# Shaping a minibinder against a Leptospira polyketide cyclase family protein

The target is a Leptospira protein of the polyketide cyclase/dehydrase and lipid transport family, and the starting design is a 90-residue minibinder. All structures and binding changes here are computed, not measured in the lab.

Target sequence: MWEYKYRMEVQGVSAKELWEARADISNWPKWDSGLLWTKIEGSAAVDKEFELKPKGGPKVKVKIIEAQSPRSFGDETYLLGARMKFLHFFEDTKNGTEVRVELSIHGPLSFLWKKIIGEEQVKNMREEIITFADFVREAKK

Starting binder: MKAARAFLIYLYRKVMASPDFSPAEKAYFKRFLKRFLRAVLRAKRSGSRGGYFRFYGDDSYFDISPEEFEEYYGMSEEDIEALLDFIENN

Here is the predicted structure of the unmutated complex.
């Protein structure tokens, strides 16, 4: 089992705005440059499954495991020999909004997916949060 | 996923060529993948449906049903045999 936690503050967007954008699965490719497409039937809800197609890999199944507006959104990706959980938390602050993420990989091949996916996520986490927040901020205008 | 054979070959080559994995980790992945593919091949040959394939790690396990496997890793028996041969010779 492998896990990673990160937090930072962003400006000019609320927790509700960030949560709504995170839960808008069909729009993920507009701000996540690692995705070719996402596909979901209906609205995001706990236990809803959807598909995404990353650049350079096959499509994967993802299950929504947490969806409590405006505070938390989480999903679980089905990988060969592992499950990857990605939890997002949003909280309004005096000077902006705190974004907290928890990423974990469970299963017999977690060592493999840590190195293939997890470490790249760690390297890019700050920039991905900034890009996401920038997208949400620009979409308000 | 219809391109499962190509993906598994890509993944295998990527892992085996990477300096980021120890020899022990590479050996474990090779064994895991061979066990996984052999279990799938047995199930397809027997016509078995229901249940799940379970693979253990240190303090964890991975379950996959035949339905989930077919959805995301579906391959013909011929493709599975070719992949097993590839792994054994590379």
């Amino acid at each position: 089992m492998w896990e990673y936690k990160y937090r930072m503050e962003v400006q000019g967007v609320s927790a509700k705005e960030l949560w709504e954008a995170r839960a808008d699965i069909s729009n993920w490719p507009k701000w996540d440059s690692g995705l070719l497409w996402t596909k979901i039937e209906g609205s995001a809800a706990v236990d809803k499954e959807f598909e995404l197609k990353p650049k350079g890999g096959p499509k994967v199944k993802v299950k929504i495991i947490e969806a409590q507006s405006p505070r938390s959104f989480g999903d679980e990706t089905y990988l060969l020999g592992a499950r990857m959980k990605f939890l997002h938390f949003f909280e309004d602050t005096k000077n902006g909004t705190e974004v907290r993420v928890e990423l974990s990989i469970h299963g017999p091949l977690s060592f493999l997916w840590k190195k293939i996916i997890g470490e790249e996520q760690v390297k890019n986490m700050r920039e991905e949060i900034i890009t996401f927040a920038d997208f949400v901020r620009e979409a308000k205008k | 996923m219809k391109a499962a054979r190509a993906f598994l070959i890509y993944l295998y080559r990527k892992v085996m060529a990477s300096p980021d994995f120890s020899p022990a980790e590479k050996a474990y992945f090779k064994r895991f993948l061979k066990r996984f593919l052999r279990a799938v091949l047995r199930a397809k040959r027997s016509g078995s449906r229901g249940g799940y394939f379970r693979f253990y790690g240190d303090d964890s396990y991975f379950d996959i049903s035949p339905e989930e496997f077919e959805e995301y890793y579906g391959m013909s028996e011929e493709d599975i045999e070719a992949l097993l041969d590839f792994i054994e010779n590379n």

The binder's first two helices cover a largely hydrophobic patch: target Leu80, Pro108 and Leu109 in loops, and Phe111, Leu112, Trp113 and Ile116 in a helix. At its edge, binder Glu25 forms a salt bridge with target Lys115. A binder loop lays Phe62 against target Gly81, Ala82, Arg83 and Pro108, while helix 3 reaches target Lys61.

Each mutant is made from the best binder so far, the baseline, and compared with it.

## 1. Positions 55 and 60

When phenylalanine 55 to isoleucine and serine 60 to aspartate are introduced into the starting design, predicted binding improves. Both lie in a binder loop. Ile55 gives up a marginal contact with target Pro108, while Asp60 rests on that proline instead of Gly107. Neither substitution is tested alone, and both enter the baseline.

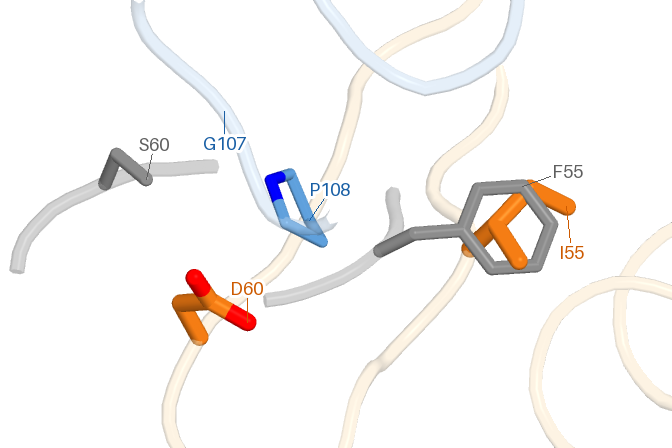
Serine 60 to aspartate and phenylalanine 55 to isoleucine near target Gly107 and Pro108, with the old binder overlaid on the new pose, old side chains gray, new ones orange and target residues blue. These views use one predicted model apiece and draw its polar contacts as dashes; some don't hold up in repeat predictions, and the text doesn't count them.

## 2. Positions 11 and 63

Relative to the baseline, leucine 11 to isoleucine with aspartate 63 to glutamate greatly weakens the predicted association. In helix 1, Ile11 loses target Trp113, perhaps because branching nearer the backbone changes its fit. In the loop, Glu63 loses the backbone hydrogen bond to target Arg83. Even conservative substitutions can be costly.

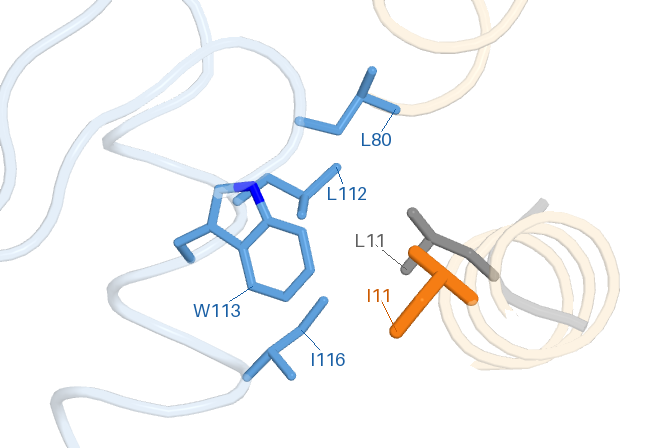
Leucine 11 to isoleucine among target Leu80, Leu112, Trp113 and Ile116.

## 3. Positions 20, 62, 67 and 68

Introduced together, aspartate 20 to serine, phenylalanine 62 to tyrosine, glutamate 67 to serine and glutamate 68 to isoleucine leave predicted affinity about the same. Ser20 keeps the backbone hydrogen bond to target Lys115. Tyr62 leaves target Gly81 through Arg83 for Gly107, retaining Pro108. Ile68 trades a salt bridge with target Arg83 for contact with Tyr78, Leu79 and Leu80. Gains and losses may cancel, and the baseline stays.

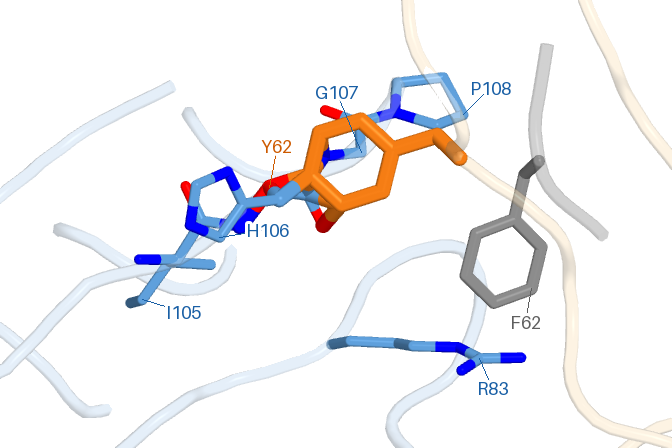
Phenylalanine 62 to tyrosine, overlaid near target Arg83, Gly107 and Pro108.

## 4. Positions 28 and 62

Carrying tyrosine 28 to glutamate and phenylalanine 62 to glutamate, the modelled complex appears less stable than the baseline. In helix 2, Glu28 keeps target Phe111 but loses Pro108 and Leu109. Glu62 only grazes target Arg83, and the binder shifts. Carboxylates are probably poor replacements for rings covering this nonpolar surface.

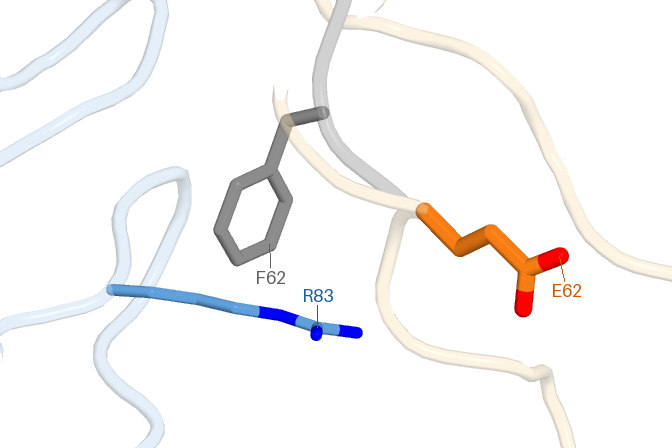
Phenylalanine 62 to glutamate, overlaid beside target Arg83.

## 5. Positions 11, 32, 62 and 65

Changing leucine 11 to methionine, phenylalanine 32 to alanine, phenylalanine 62 to tryptophan and serine 65 to tryptophan makes predicted binding much weaker. Met11 and Trp62 still touch the target, while Trp65 finds no lasting partner. Ala32, in helix 2, retains target Leu109 but loses Gly81 and Pro108. The missing ring is a plausible cause, though it is not isolated.

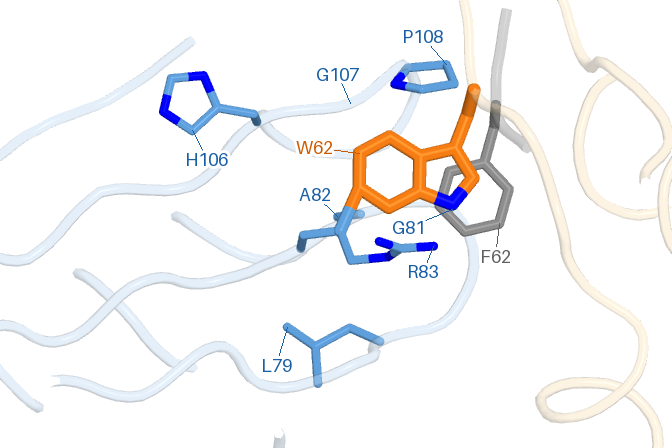
Phenylalanine 62 to tryptophan near target Ala82, Arg83, His106 and Pro108.

## 6. Positions 20, 25, 60 and 61

The mutant with aspartate 20 to tyrosine, glutamate 25 to alanine, aspartate 60 to serine and tyrosine 61 to isoleucine looks like a step backward in the prediction. Target Lys115 loses its backbone hydrogen bond with binder residue 20 and its salt bridge with residue 25. Binder Ser60 and Ile61 also draw away from target Pro108, so either region could be responsible.

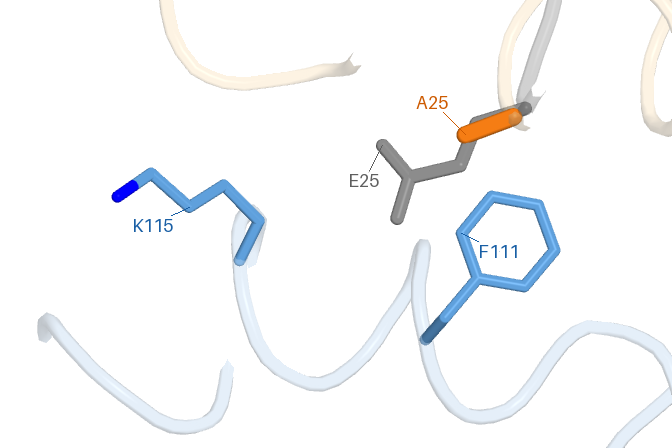
Glutamate 25 to alanine beside target Phe111 and Lys115.

## 7. Positions 7 and 25

When phenylalanine 7 to tyrosine and glutamate 25 to methionine are introduced, predicted binding declines. Tyr7 still meets target Pro58, and Met25 still meets target Phe111. However, uncharged methionine cannot form the salt bridge to target Lys115, and binder Asp20 loses its hydrogen bond there too. These polar losses may explain the decline.

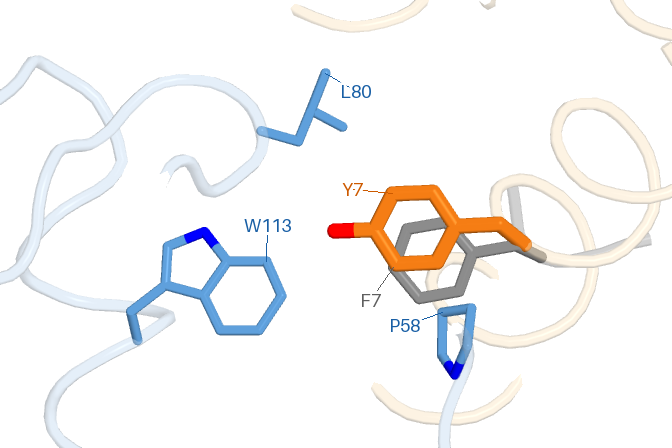
Phenylalanine 7 to tyrosine near target Pro58, Leu80 and Trp113.

## 8. Positions 7 and 15

Relative to the baseline, phenylalanine 7 to alanine with valine 15 to alanine weakens the modelled association. Ala7 still reaches target Pro58, but Ala15 hardly reaches target Leu112, and the polar links to target Lys115 disappear. Trimming helix 1 seems to let it settle differently, and binder Leu11's new contacts with target Leu80 and Leu112 do not compensate.

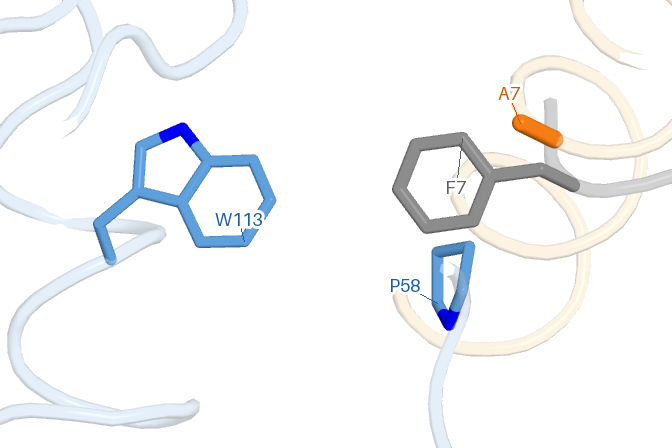
Phenylalanine 7 to alanine near target Pro58 and Trp113.

## 9. Positions 29 and 32

Introduced into helix 2, phenylalanine 29 to tyrosine and phenylalanine 32 to alanine severely compromise predicted affinity. Both positions leave target Leu109 for Phe111, and Ala32 also loses target Gly81 and Pro108. The binder moves, and its Lys14 and Val15 lose their partners. This suggests that the phenylalanine pair helps seat the whole interface.

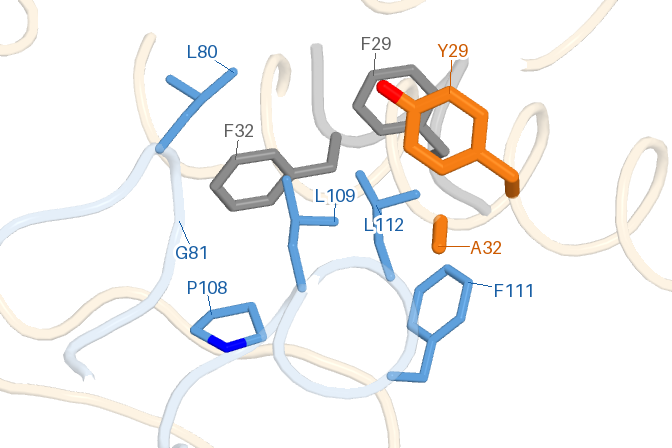
Phenylalanine 29 to tyrosine and phenylalanine 32 to alanine near target Pro108, Leu109, Phe111 and Leu112.

## 10. Positions 15, 25, 63 and 65

Carrying valine 15 to isoleucine, glutamate 25 to aspartate, aspartate 63 to glutamate and serine 65 to threonine, the computed complex appears less stable. Ile15 keeps target Leu112, and Thr65 loses only marginal contacts. Asp25 no longer pairs with target Lys115, probably because it is too short, and Glu63 loses the hydrogen bond to target Arg83. Preserving charge does not guarantee preserving geometry.

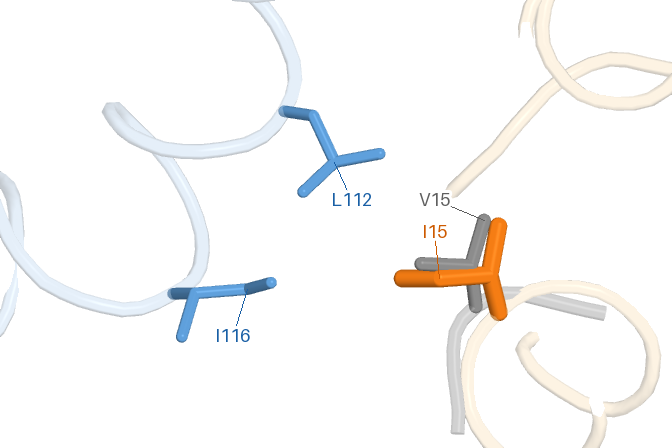
Valine 15 to isoleucine beside target Leu112 and Ile116.

## 11. Positions 14, 25, 28 and 29

Changing lysine 14 to asparagine, glutamate 25 to aspartate, tyrosine 28 to aspartate and phenylalanine 29 to tryptophan makes predicted binding far weaker. Each shortened side chain loses something: Asn14 releases target Ile116, Asp25 target Lys115, and Asp28 target Pro108 and Leu109. The binder is displaced, and Trp29's added reach to target Leu80 apparently cannot offset the losses.

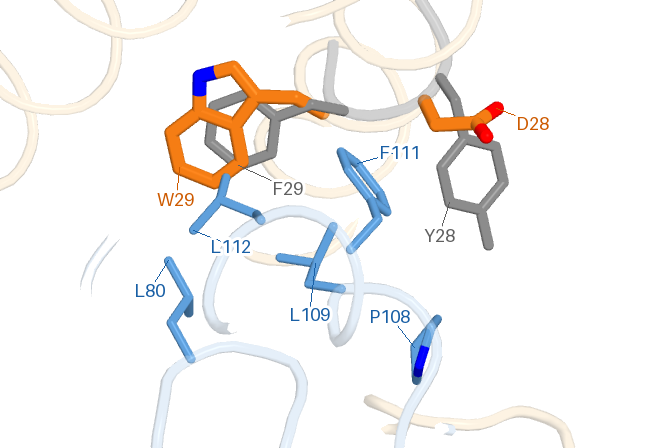
Phenylalanine 29 to tryptophan and tyrosine 28 to aspartate near target Leu80, Pro108, Leu109 and Phe111.

## 12. Positions 25, 29, 68 and 72

The mutant with glutamate 25 to isoleucine, phenylalanine 29 to methionine, glutamate 68 to isoleucine and tyrosine 72 to phenylalanine looks, frankly, like a large predicted setback. The isoleucines remove salt bridges to target Lys115 and Arg83, while Phe72 loses only a faint contact. Met29 abandons target Leu109 and Leu112, hinting that this site needs the ring's shape as well as its hydrophobicity.

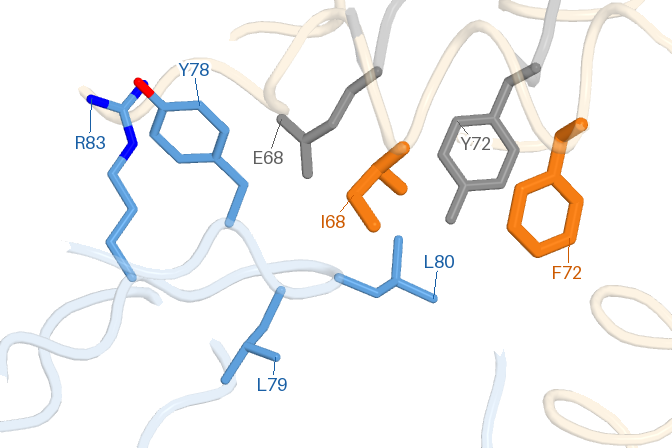
Glutamate 68 to isoleucine and tyrosine 72 to phenylalanine near target Tyr78, Leu79, Leu80 and Arg83.

## 13. Positions 15, 20, 62 and 63

When valine 15 to phenylalanine, aspartate 20 to glutamate, phenylalanine 62 to methionine and aspartate 63 to glutamate are introduced, predicted binding declines. Every substituted position keeps its partners, and this time Glu63 holds the hydrogen bond to target Arg83. Binder Lys14 loses target Ile116, but the contacts do not clearly explain the result.

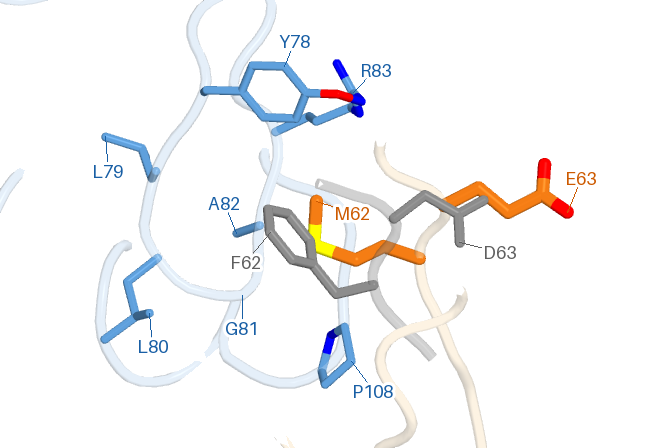
Phenylalanine 62 to methionine and aspartate 63 to glutamate near target Gly81, Ala82, Arg83 and Pro108.

## 14. Positions 11 and 21

Relative to the baseline, leucine 11 to lysine with phenylalanine 21 to histidine sharply weakens the predicted association. The mutant cannot be placed reliably on the target, so its contacts are unknown. In the baseline, Leu11 meets target Trp113, and Phe21 covers target Phe111, Leu112 and Lys115. Charged or polar replacements probably suit that largely greasy surface poorly.

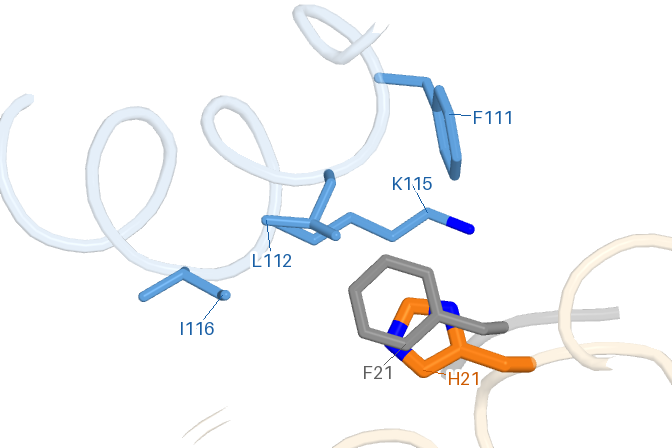
Phenylalanine 21 to histidine, overlaid on the baseline pose near target Phe111, Leu112, Lys115 and Ile116.

## 15. Positions 3, 56, 62 and 67

Introduced together, alanine 3 to glutamate, tyrosine 56 to glutamate, phenylalanine 62 to tyrosine and glutamate 67 to alanine give an improved predicted affinity. Where Ala3 had no partner, Glu3 forms a salt bridge with target Lys53 and touches Pro58. Tyr62 loses target Ala82 and Arg83 but hydrogen-bonds to the Gly81 backbone. Ala67 removes a negative charge near target Glu49 and meets Tyr78. Binder position 56 stays out of the interface.

Nearby, binder Glu68 also bonds to target Gly81, and binder Glu70 pairs with target Lys61. These gains seem to outweigh the loss of the polar links to target Lys115. All four substitutions join the baseline.

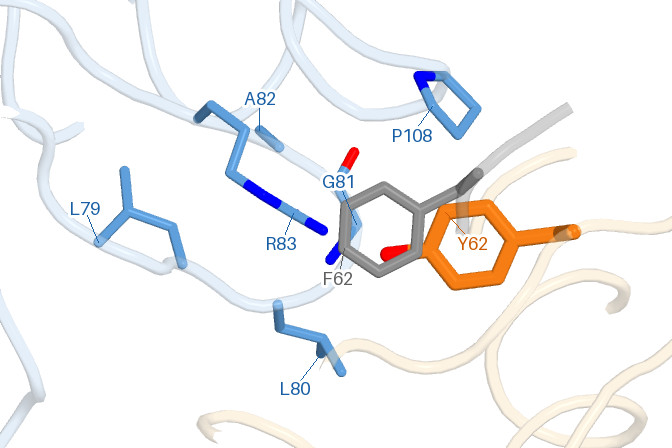
Phenylalanine 62 to tyrosine near target Gly81, Ala82, Arg83 and Pro108.

## 16. Positions 3, 62, 67 and 71

Carrying glutamate 3 to alanine, tyrosine 62 to phenylalanine, alanine 67 to serine and glutamate 71 to aspartate, the modelled complex appears less stable than the new baseline. The salt bridge to target Lys53 and the hydrogen bonds to target Gly81 vanish, Ser67 loses target Tyr78, and Asp71 remains peripheral. The links to target Lys115 return but apparently do not make up the difference.

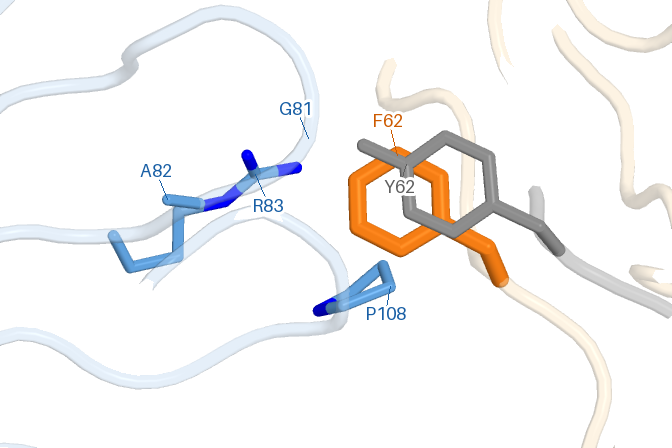
Tyrosine 62 to phenylalanine near target Gly81, Ala82, Arg83 and Pro108.

## 17. Positions 29, 32, 33 and 71

Changing phenylalanine 29 to tryptophan, phenylalanine 32 to lysine, leucine 33 to glutamate and glutamate 71 to tyrosine makes predicted binding much weaker. Trp29 loses target Leu109, Lys32 only brushes target Pro108 and Leu109, and Glu33 has no stable partner. The binder repositions, with Tyr71 against target Lys61. Charges on the nonpolar face of helix 2 are a likely cause.

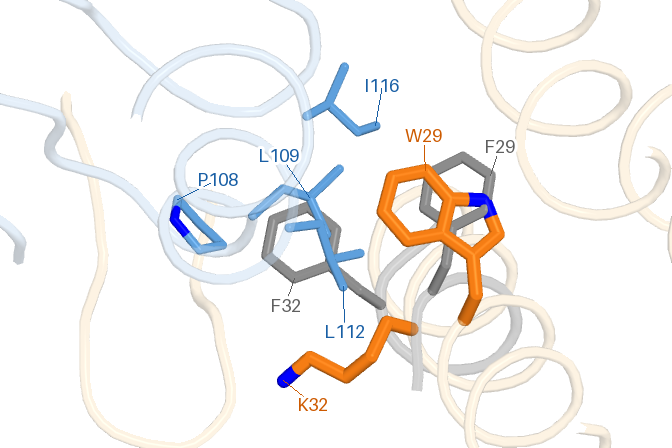
Phenylalanine 32 to lysine and phenylalanine 29 to tryptophan, overlaid near target Pro108, Leu109, Leu112 and Ile116.

## What the target wants

Mutant 15 has the best predicted binding. It differs from the start by Glu3, Ile55, Glu56, Asp60, Tyr62 and Ala67.

Final binder: MKEARAFLIYLYRKVMASPDFSPAEKAYFKRFLKRFLRAVLRAKRSGSRGGYFRIEGDDDYYDISPAEFEEYYGMSEEDIEALLDFIENN

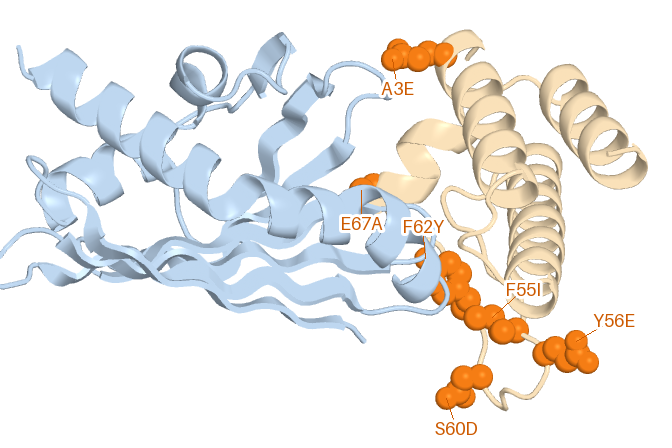
The final complex, with the target pale blue, the binder pale orange and side chains that differ from the start as orange spheres.

The predictions favor a hydrophobic center, with binder Tyr28, Phe29 and Phe32 around target Pro108 and Leu109, and binder Leu11, Val15 and Phe21 along the target helix. Every mutant combines substitutions, so the preference at any single position is an inference.

At the rim, they favor an acid at binder position 3 for target Lys53, a small uncharged residue at 67 near target Glu49, and phenylalanine or tyrosine at 62, especially a tyrosine that bonds to target Gly81. Glutamate also seems worth keeping at binder position 25: every mutant replacing it fares worse, although the final design does without its salt bridge.

The predictions disfavor shrinking the central aromatic residues or putting charges in the hydrophobic center, and they warn against assuming that a similar side chain will fit the same space.